Target, a type III secretion system chaperone from Lampropedia aestuarii: MLETLTASQTSDRFDQLLGALGHAMGIEGLSFDAQGCCRLIFDNQRLLELRSSHAQQRLVMSCHLATNPSASQYELLLRACAWGAGTAGGWFALNEKGQLCLQQQNELIDAEAVAKLLDQIDALISSAETWEARLSIPPSESASSHSAFMLRV

Starting binder, a 67-residue minibinder: SLSPAERAAANREAREVAREPLGDPNAEVLPAGPEPYEDRPDAPPQLRGRSIYVVELSPEALELLRQ

Predicted structure:
């Protein structure tokens, strides 16, 4: 009974990594909820969700953008994901509620994983801010002529 | 070091940020990391100057996610 919980906990590297990440951030007892998700708000404005993917053995980070893209903006976002060039190695997605997110993943392999996660979180938050600003720019300044035309009218 | 009024305003802002994306007006936000106006030498460099809140969904929101 007690040994089963301990063995389960020691076999779950996601819980260990999240705990170490929490410790580095000064957060005691950081844990995943029943849905495998942990939710943080940075700088009173940026929601970040961390979700474990046991099937893929990866931690997925999801940073919410306040912007609800128009249908014409979906092409811009898809083009930005090509080869990772416009997303700094992450990708855009709509979450379960249809909200725009910028996502990235981390491989849970080594002792450097916490430092790597912190770098990725910082980069992801910065990228989300940049894209929110870009998506709010009037049509004449947009990289996509389709989106730029629609926003102008 | 925020005053009580400044802390209450920051907590309100964090709750507002969580409301629409999570669909949970009753989500709890708990200050957890470095103060947003502090530059602490012992903080990881990636977190310097950042504030962090942990979000806990309400029981009602968690029940909806289970469906």
């Amino acid at each position: 009974m007690l040994e089963t919980l301990t063995a389960s906990q020691t076999s779950d590297r996601f819980d260990q990594l999240l705990g170490a990440l929490g410790h580095a951030m000064g957060i005691e007892g950081l844990s995943f909820d029943a849905q495998g998700c942990c939710r943080l708000i940075f700088d009173n404005q940026r929601l970040l969700e961390l979700r474990s993917s046991h099937a893929q053995q990866r931690l997925v980070m999801s940073c919410h953008l306040a912007t609800n893209p128009s249908a014409s903006q979906y092409e811009l976002l898809l083009r930005a994901c090509a080869w990772g060039a416009g997303t700094a190695g992450g990708w855009f997605a709509l979450n379960e509620k249809g909200q725009l997110c910028l996502q990235q993943q981390n491989e849970l392999i080594d002792a450097e994983a916490v430092a790597k996660l912190l770098d990725q979180i910082d980069a992801l938050i910065s990228s989300a801010e940049t894209w929110e600003a870009r998506l709010s720019i009037p049509p004449s300044e947009s990289a996509s002529s389709h989106s730029a035309f629609m926003l102008r009218v | 070091s925020l005053s009580p009024a400044e802390r209450a305003a920051a907590n309100r802002e964090a709750r507002e940020v969580a409301r629409e994306p999570l669909g949970d007006p009753n989500a709890e936000v708990l200050p957890a990391g470095p103060e947003p106006y502090e530059d602490r030498p012992d903080a990881p460099p990636q977190l310097r100057g950042r504030s962090i809140y942990v979000v806990e969904l309400s029981p009602e929101a968690l029940e909806l996610l289970r469906q």

The site centered on the target strand running from Arg39 to Phe42. In the starting design, the binder's second strand paired with it through backbone hydrogen bonds. The binder's first helix lay over target Ile41 and Leu47, while a binder loop reached the target helices bearing Met25, Leu118 and Asp122. All structures and binding effects described here were computed, not measured.

Each candidate was made from, and compared with, the incumbent, meaning the best design up to that point. Mutations always refer to the binder.

## Candidate 1

E13D, A14R and V55E together ranked far lower, and the complex could not be modelled reliably. Binder Ala14 and Val55 had both rested on target Ile41, with Val55 also against Arg39, while binder Glu13 only grazed target Asn44. Charges beside a hydrophobic isoleucine were a plausible problem, but no single mutation could be blamed.

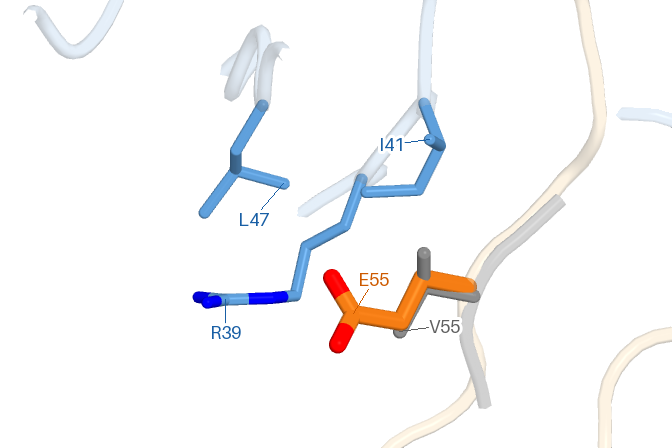
V55E near target Arg39, Ile41 and Leu47, with the old side chain gray, the new one orange and target residues blue. In every panel, a dashed line is a polar contact in that particular model; some don't hold up in repeat predictions, and the text doesn't count them.

## Candidate 2

S51T left predicted binding essentially unchanged. Like serine, threonine carries a hydroxyl, and it kept this loop position's hydrogen bonds with target Asp43. Binder Leu22 gained a backbone hydrogen bond to target Lys97, but the starting design remained the incumbent.

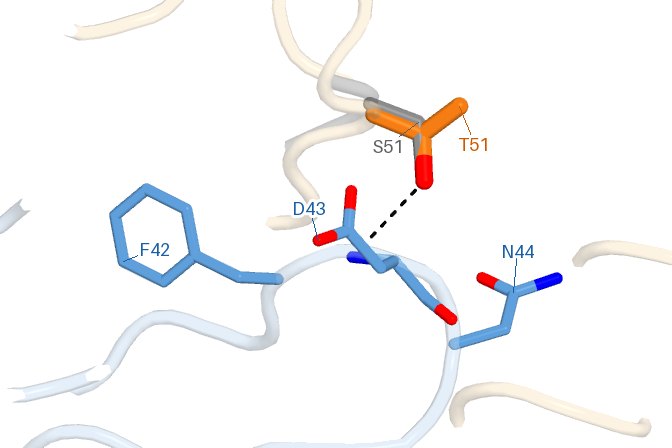
S51T beside target Phe42, Asp43 and Asn44.

## Candidate 3

With R50W, predicted affinity was lower. Arg50, in the binder loop, had formed salt bridges with target Asp43 and Asp122. Tryptophan made broader contact, adding target Phe42 and Ile121, but could not pair with the acids, and binder Ser51 lost its bond to the target Asp43 backbone. Charge seemed to matter more here than bulk.

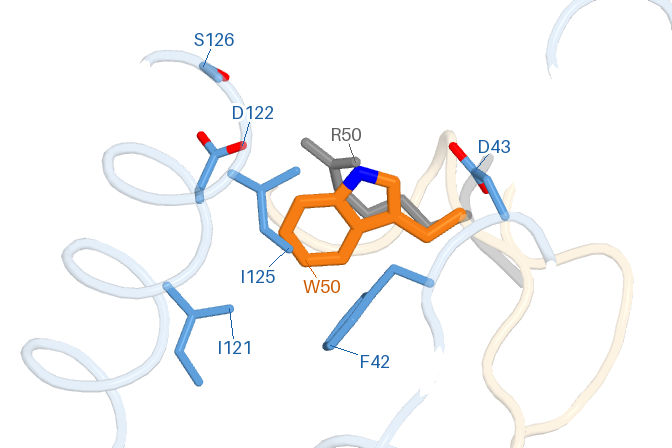
R50W among target Phe42, Asp43, Ile121, Asp122 and Ile125.

## Candidate 4

L57D brought a large predicted loss, with no dependable placement of the binder. Leu57, just past the binder's second strand, had leaned on target Arg39. An acid might seem a natural partner for arginine, but arginine also offers a nonpolar stem, which the short, charged aspartate was probably unable to cover.

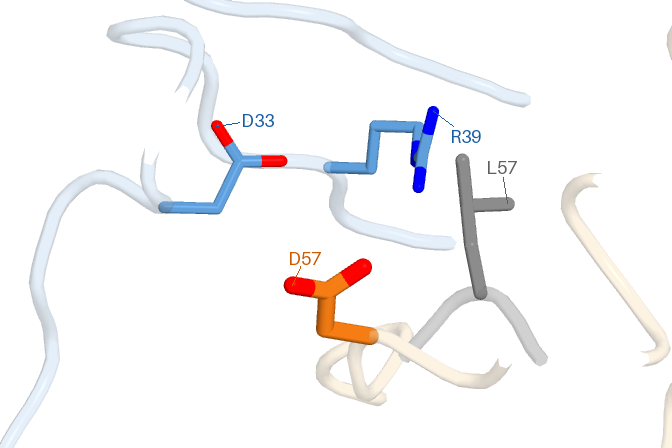
L57D near target Asp33 and Arg39.

## Candidate 5

The combination of E20R, P44Y and L57M ranked far worse and gave no trustworthy complex. Binder Pro44 had nestled against target Ala24 and Leu118, and binder Leu57 against target Arg39; binder Glu20 had hardly reached target Gln99. Replacing a compact, rigid proline with tyrosine may have disturbed the loop, though its effect was not isolated.

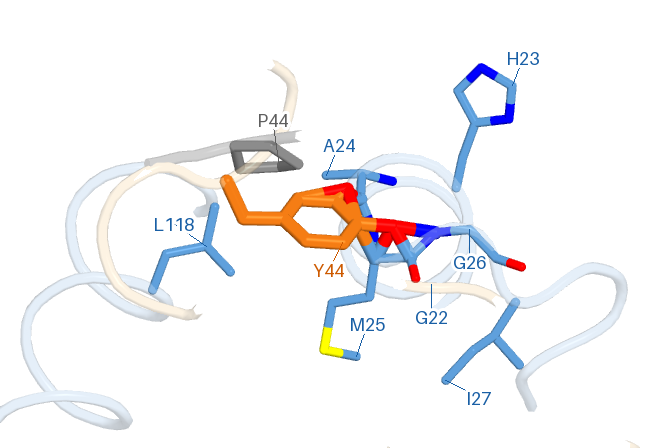
P44Y near target Ala24, Met25 and Leu118.

## Candidate 6

Predicted binding was sharply reduced by L47K, and the binder's position became uncertain. Leu47 of the binder loop had sat against target Met25 and Leu118. Lysine would have put a charge between these hydrophobic side chains, a likely reason for the loss.

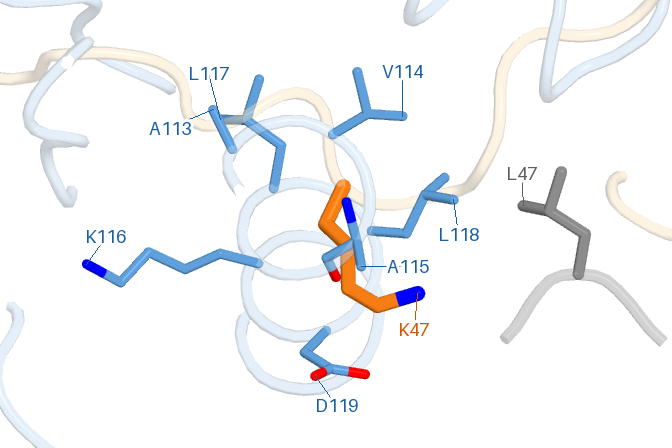
L47K, laid onto the earlier design's pose, near target Ala115, Leu118 and Asp119.

## Candidate 7

S3P, E38R and Y53F ranked about level with the incumbent and were not kept. Binder positions 3 and 38 had no lasting target contact before or after. Binder Phe53 retained tyrosine's backbone pairing with target Ile41. Binder Arg50 gained links to target Ser126 and Glu129, and binder Ala18 met target Ile41, without a net benefit.

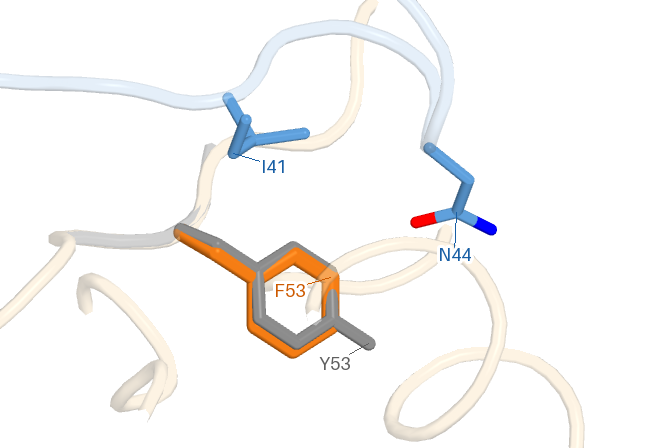
Y53F beside target Ile41 and Asn44.

## Candidate 8

For L22E, predicted affinity was much lower, and no convincing binding arrangement emerged. Leu22, in the binder's first helix, had covered target Arg39 and Leu47. As at binder position 57, an acid failed to stand in for leucine beside that arginine, suggesting that nonpolar contact was what counted.

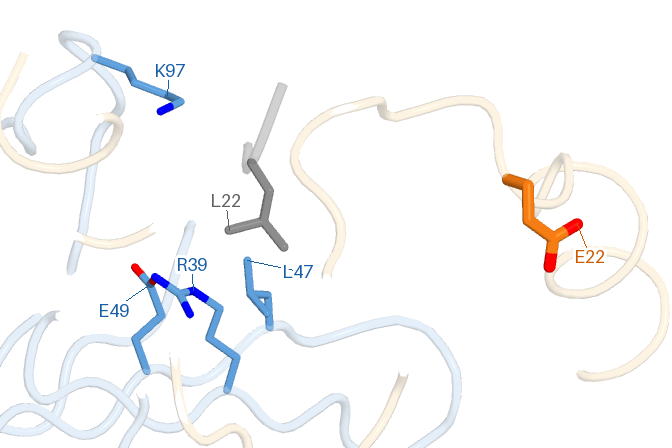
L22E, laid onto the earlier design's pose, near target Arg39, Leu47, Glu49 and Lys97.

## Candidate 9

Q46V, R50N and Y53W produced a large predicted loss and left the complex poorly defined. Binder Gln46 had hydrogen-bonded to target Asp119, binder Arg50 had paired with target Asp43 and Asp122, and binder Tyr53 had joined the backbone of target Ile41. Valine could not supply that side-chain hydrogen bond, nor asparagine the salt bridges, but the mutations' separate effects were unknown.

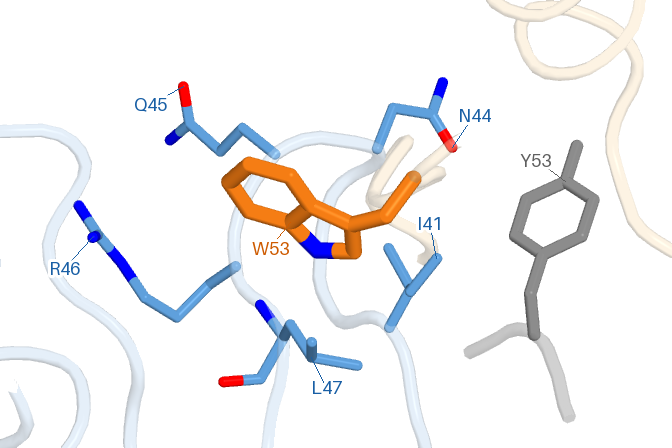
Y53W, laid onto the earlier design's pose, near target Ile41, Asn44 and Gln45.

## Candidate 10

R66L ranked higher and became the incumbent. In the binder's second helix, Arg66 had only brushed target Gln35, whereas leucine settled against both Ala34 and Gln35. A shorter, nonpolar side chain apparently suited this target loop. Elsewhere, binder Pro21 gained a backbone hydrogen bond to target Lys97 and binder Ile52 reached target Ile27, while binder Val54 lost touch with target Leu30.

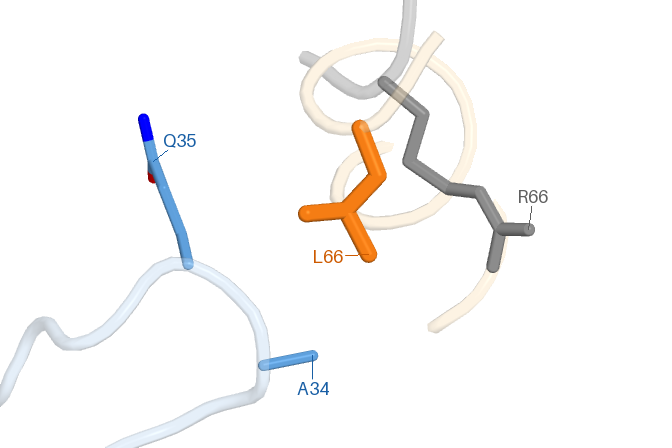
R66L beside target Ala34 and Gln35.

## Candidate 11

Y53F, alone on the new incumbent, ranked far lower. The binder strand still paired with target Ile41, and the only contact lost was between binder Ile52 and target Ile27. The contacts did not explain so large a drop, particularly as candidate 7 had tolerated this mutation in a different background.

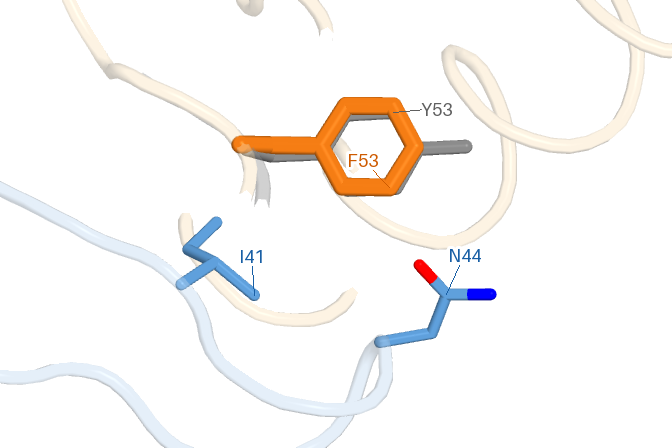
Y53F next to target Ile41 and Asn44.

## Candidate 12

P21L, Y37F and Y53F together gave a predicted gain, and all were carried forward in the new incumbent. Binder Leu21 kept proline's contact with target Leu47, left His64, and made its backbone hydrogen bond to Gln99 instead of Lys97. Binder Tyr37 had touched target Met25 and bonded to its backbone; Phe37, lacking the hydroxyl, merely skimmed target Asn44. Binder Phe53 kept the strand pairing, and binder Ser51 gained a bond to the target Asn44 backbone.

Leucine generally suits a helix better than proline, which may have helped, but no mutation could take sole credit. The effect of Y53F evidently depended on the surrounding sequence.

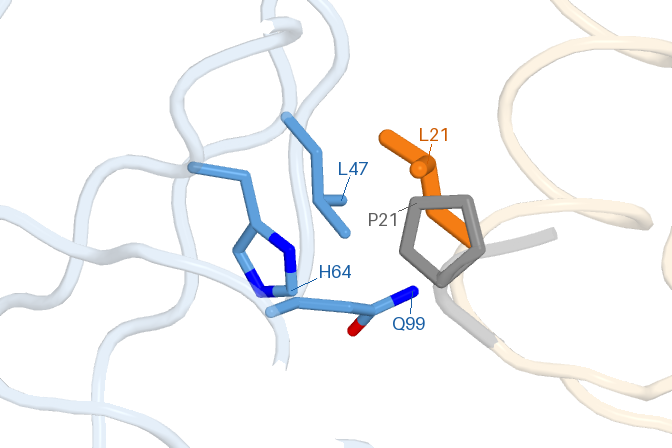
P21L near target Leu47, His64 and Gln99.

## Candidate 13

N11E, D42N and S51T made no appreciable difference to predicted affinity and were not adopted. Binder positions 11 and 42 formed no persistent target contact in either form. Binder Thr51 preserved most of serine's hydrogen bonding with target Asp43 and Asn44, again suggesting that either small hydroxyl side chain could serve.

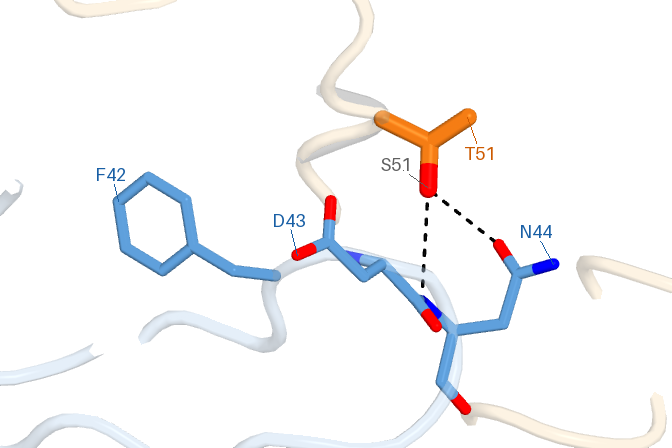
S51T near target Phe42, Asp43 and Asn44.

## Candidate 14

With A10E, L62F and L65M, the design ranked worse. Binder Glu10 lay against target Asn44, which alanine had scarcely reached. In the second helix, binder Phe62 spread from target Asp33 onto Ala34 and Gln35, and binder position 65 switched from target Gln35 to Arg39. Binder Leu66 lost target Ala34, and binder Ser51 its bond to the target Asn44 backbone, so the new contacts may have displaced more useful ones.

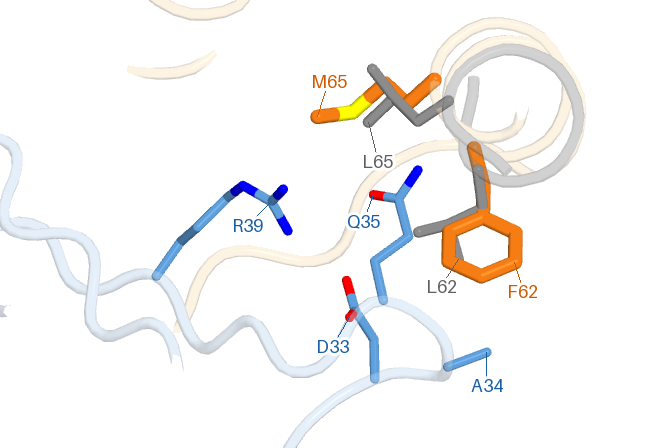
L62F and L65M near target Asp33, Ala34, Gln35 and Arg39.

## Candidate 15

L21F, L22A and V54T reduced predicted binding. Binder Phe21 lay against target His64 and Gln99, giving up leucine's contact with target Leu47. Binder Ala22 could hardly reach target Arg39 or Leu47, and the more polar binder Thr54 kept target Ile27 and Leu40 but lost Leu30. Thinner hydrophobic coverage was a reasonable explanation for the combined result.

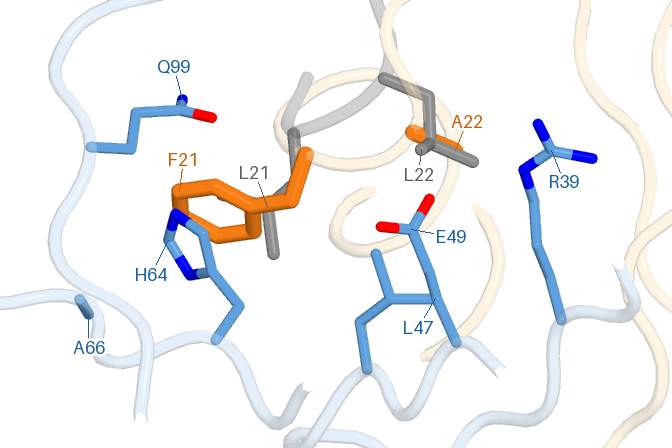
L21F and L22A near target Arg39, Leu47, His64 and Gln99.

## Candidate 16

E13Y ranked about the same, leaving the incumbent in place. In the binder's first helix, tyrosine rested on target Asn44 as glutamate had, while binder Ala14 lost contact with target Ile41. This position appeared to accept quite different side chains.

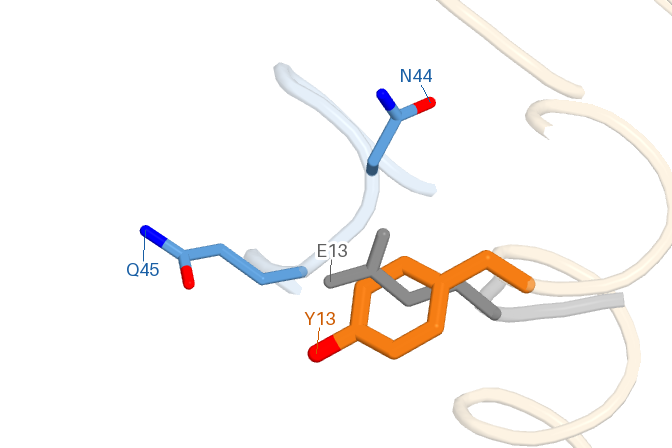
E13Y beside target Asn44 and Gln45.

## The resulting design

The best design was candidate 12, carrying P21L, Y37F, Y53F and R66L. It ranked far better than the start, and its interface was predicted with confidence.

Final sequence: SLSPAERAAANREAREVARELLGDPNAEVLPAGPEPFEDRPDAPPQLRGRSIFVVELSPEALELLLQ

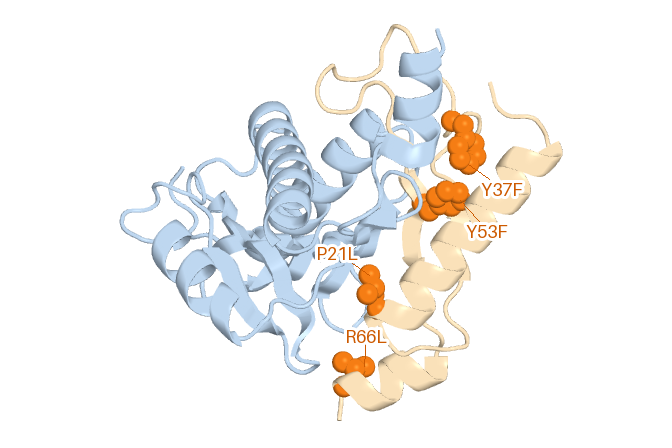
The whole final complex, with the target pale blue, the binder pale orange and the side chains that differ from the start as orange spheres.

The predictions favored a binder strand paired with target Arg39 and Ile41, with binder Ile52, Val54 and Val55 covering nearby nonpolar surface. Around it, they favored leucines: at binder positions 22 and 57 against target Arg39, at binder position 47 against target Met25 and Leu118, and at binder position 66 against target Ala34 and Gln35. Binder Leu21 and Phe37 were supported only as a set with Phe53.

On the polar side, they favored arginine at binder position 50, facing target Asp43, Asp122 and Glu129, and serine or threonine at binder position 51 for hydrogen bonding to target Asp43 and Asn44. They argued against charges in place of the leucines at binder positions 22, 47 and 57, even beside an oppositely charged target residue, and against trading the salt bridges of binder Arg50 for aromatic bulk.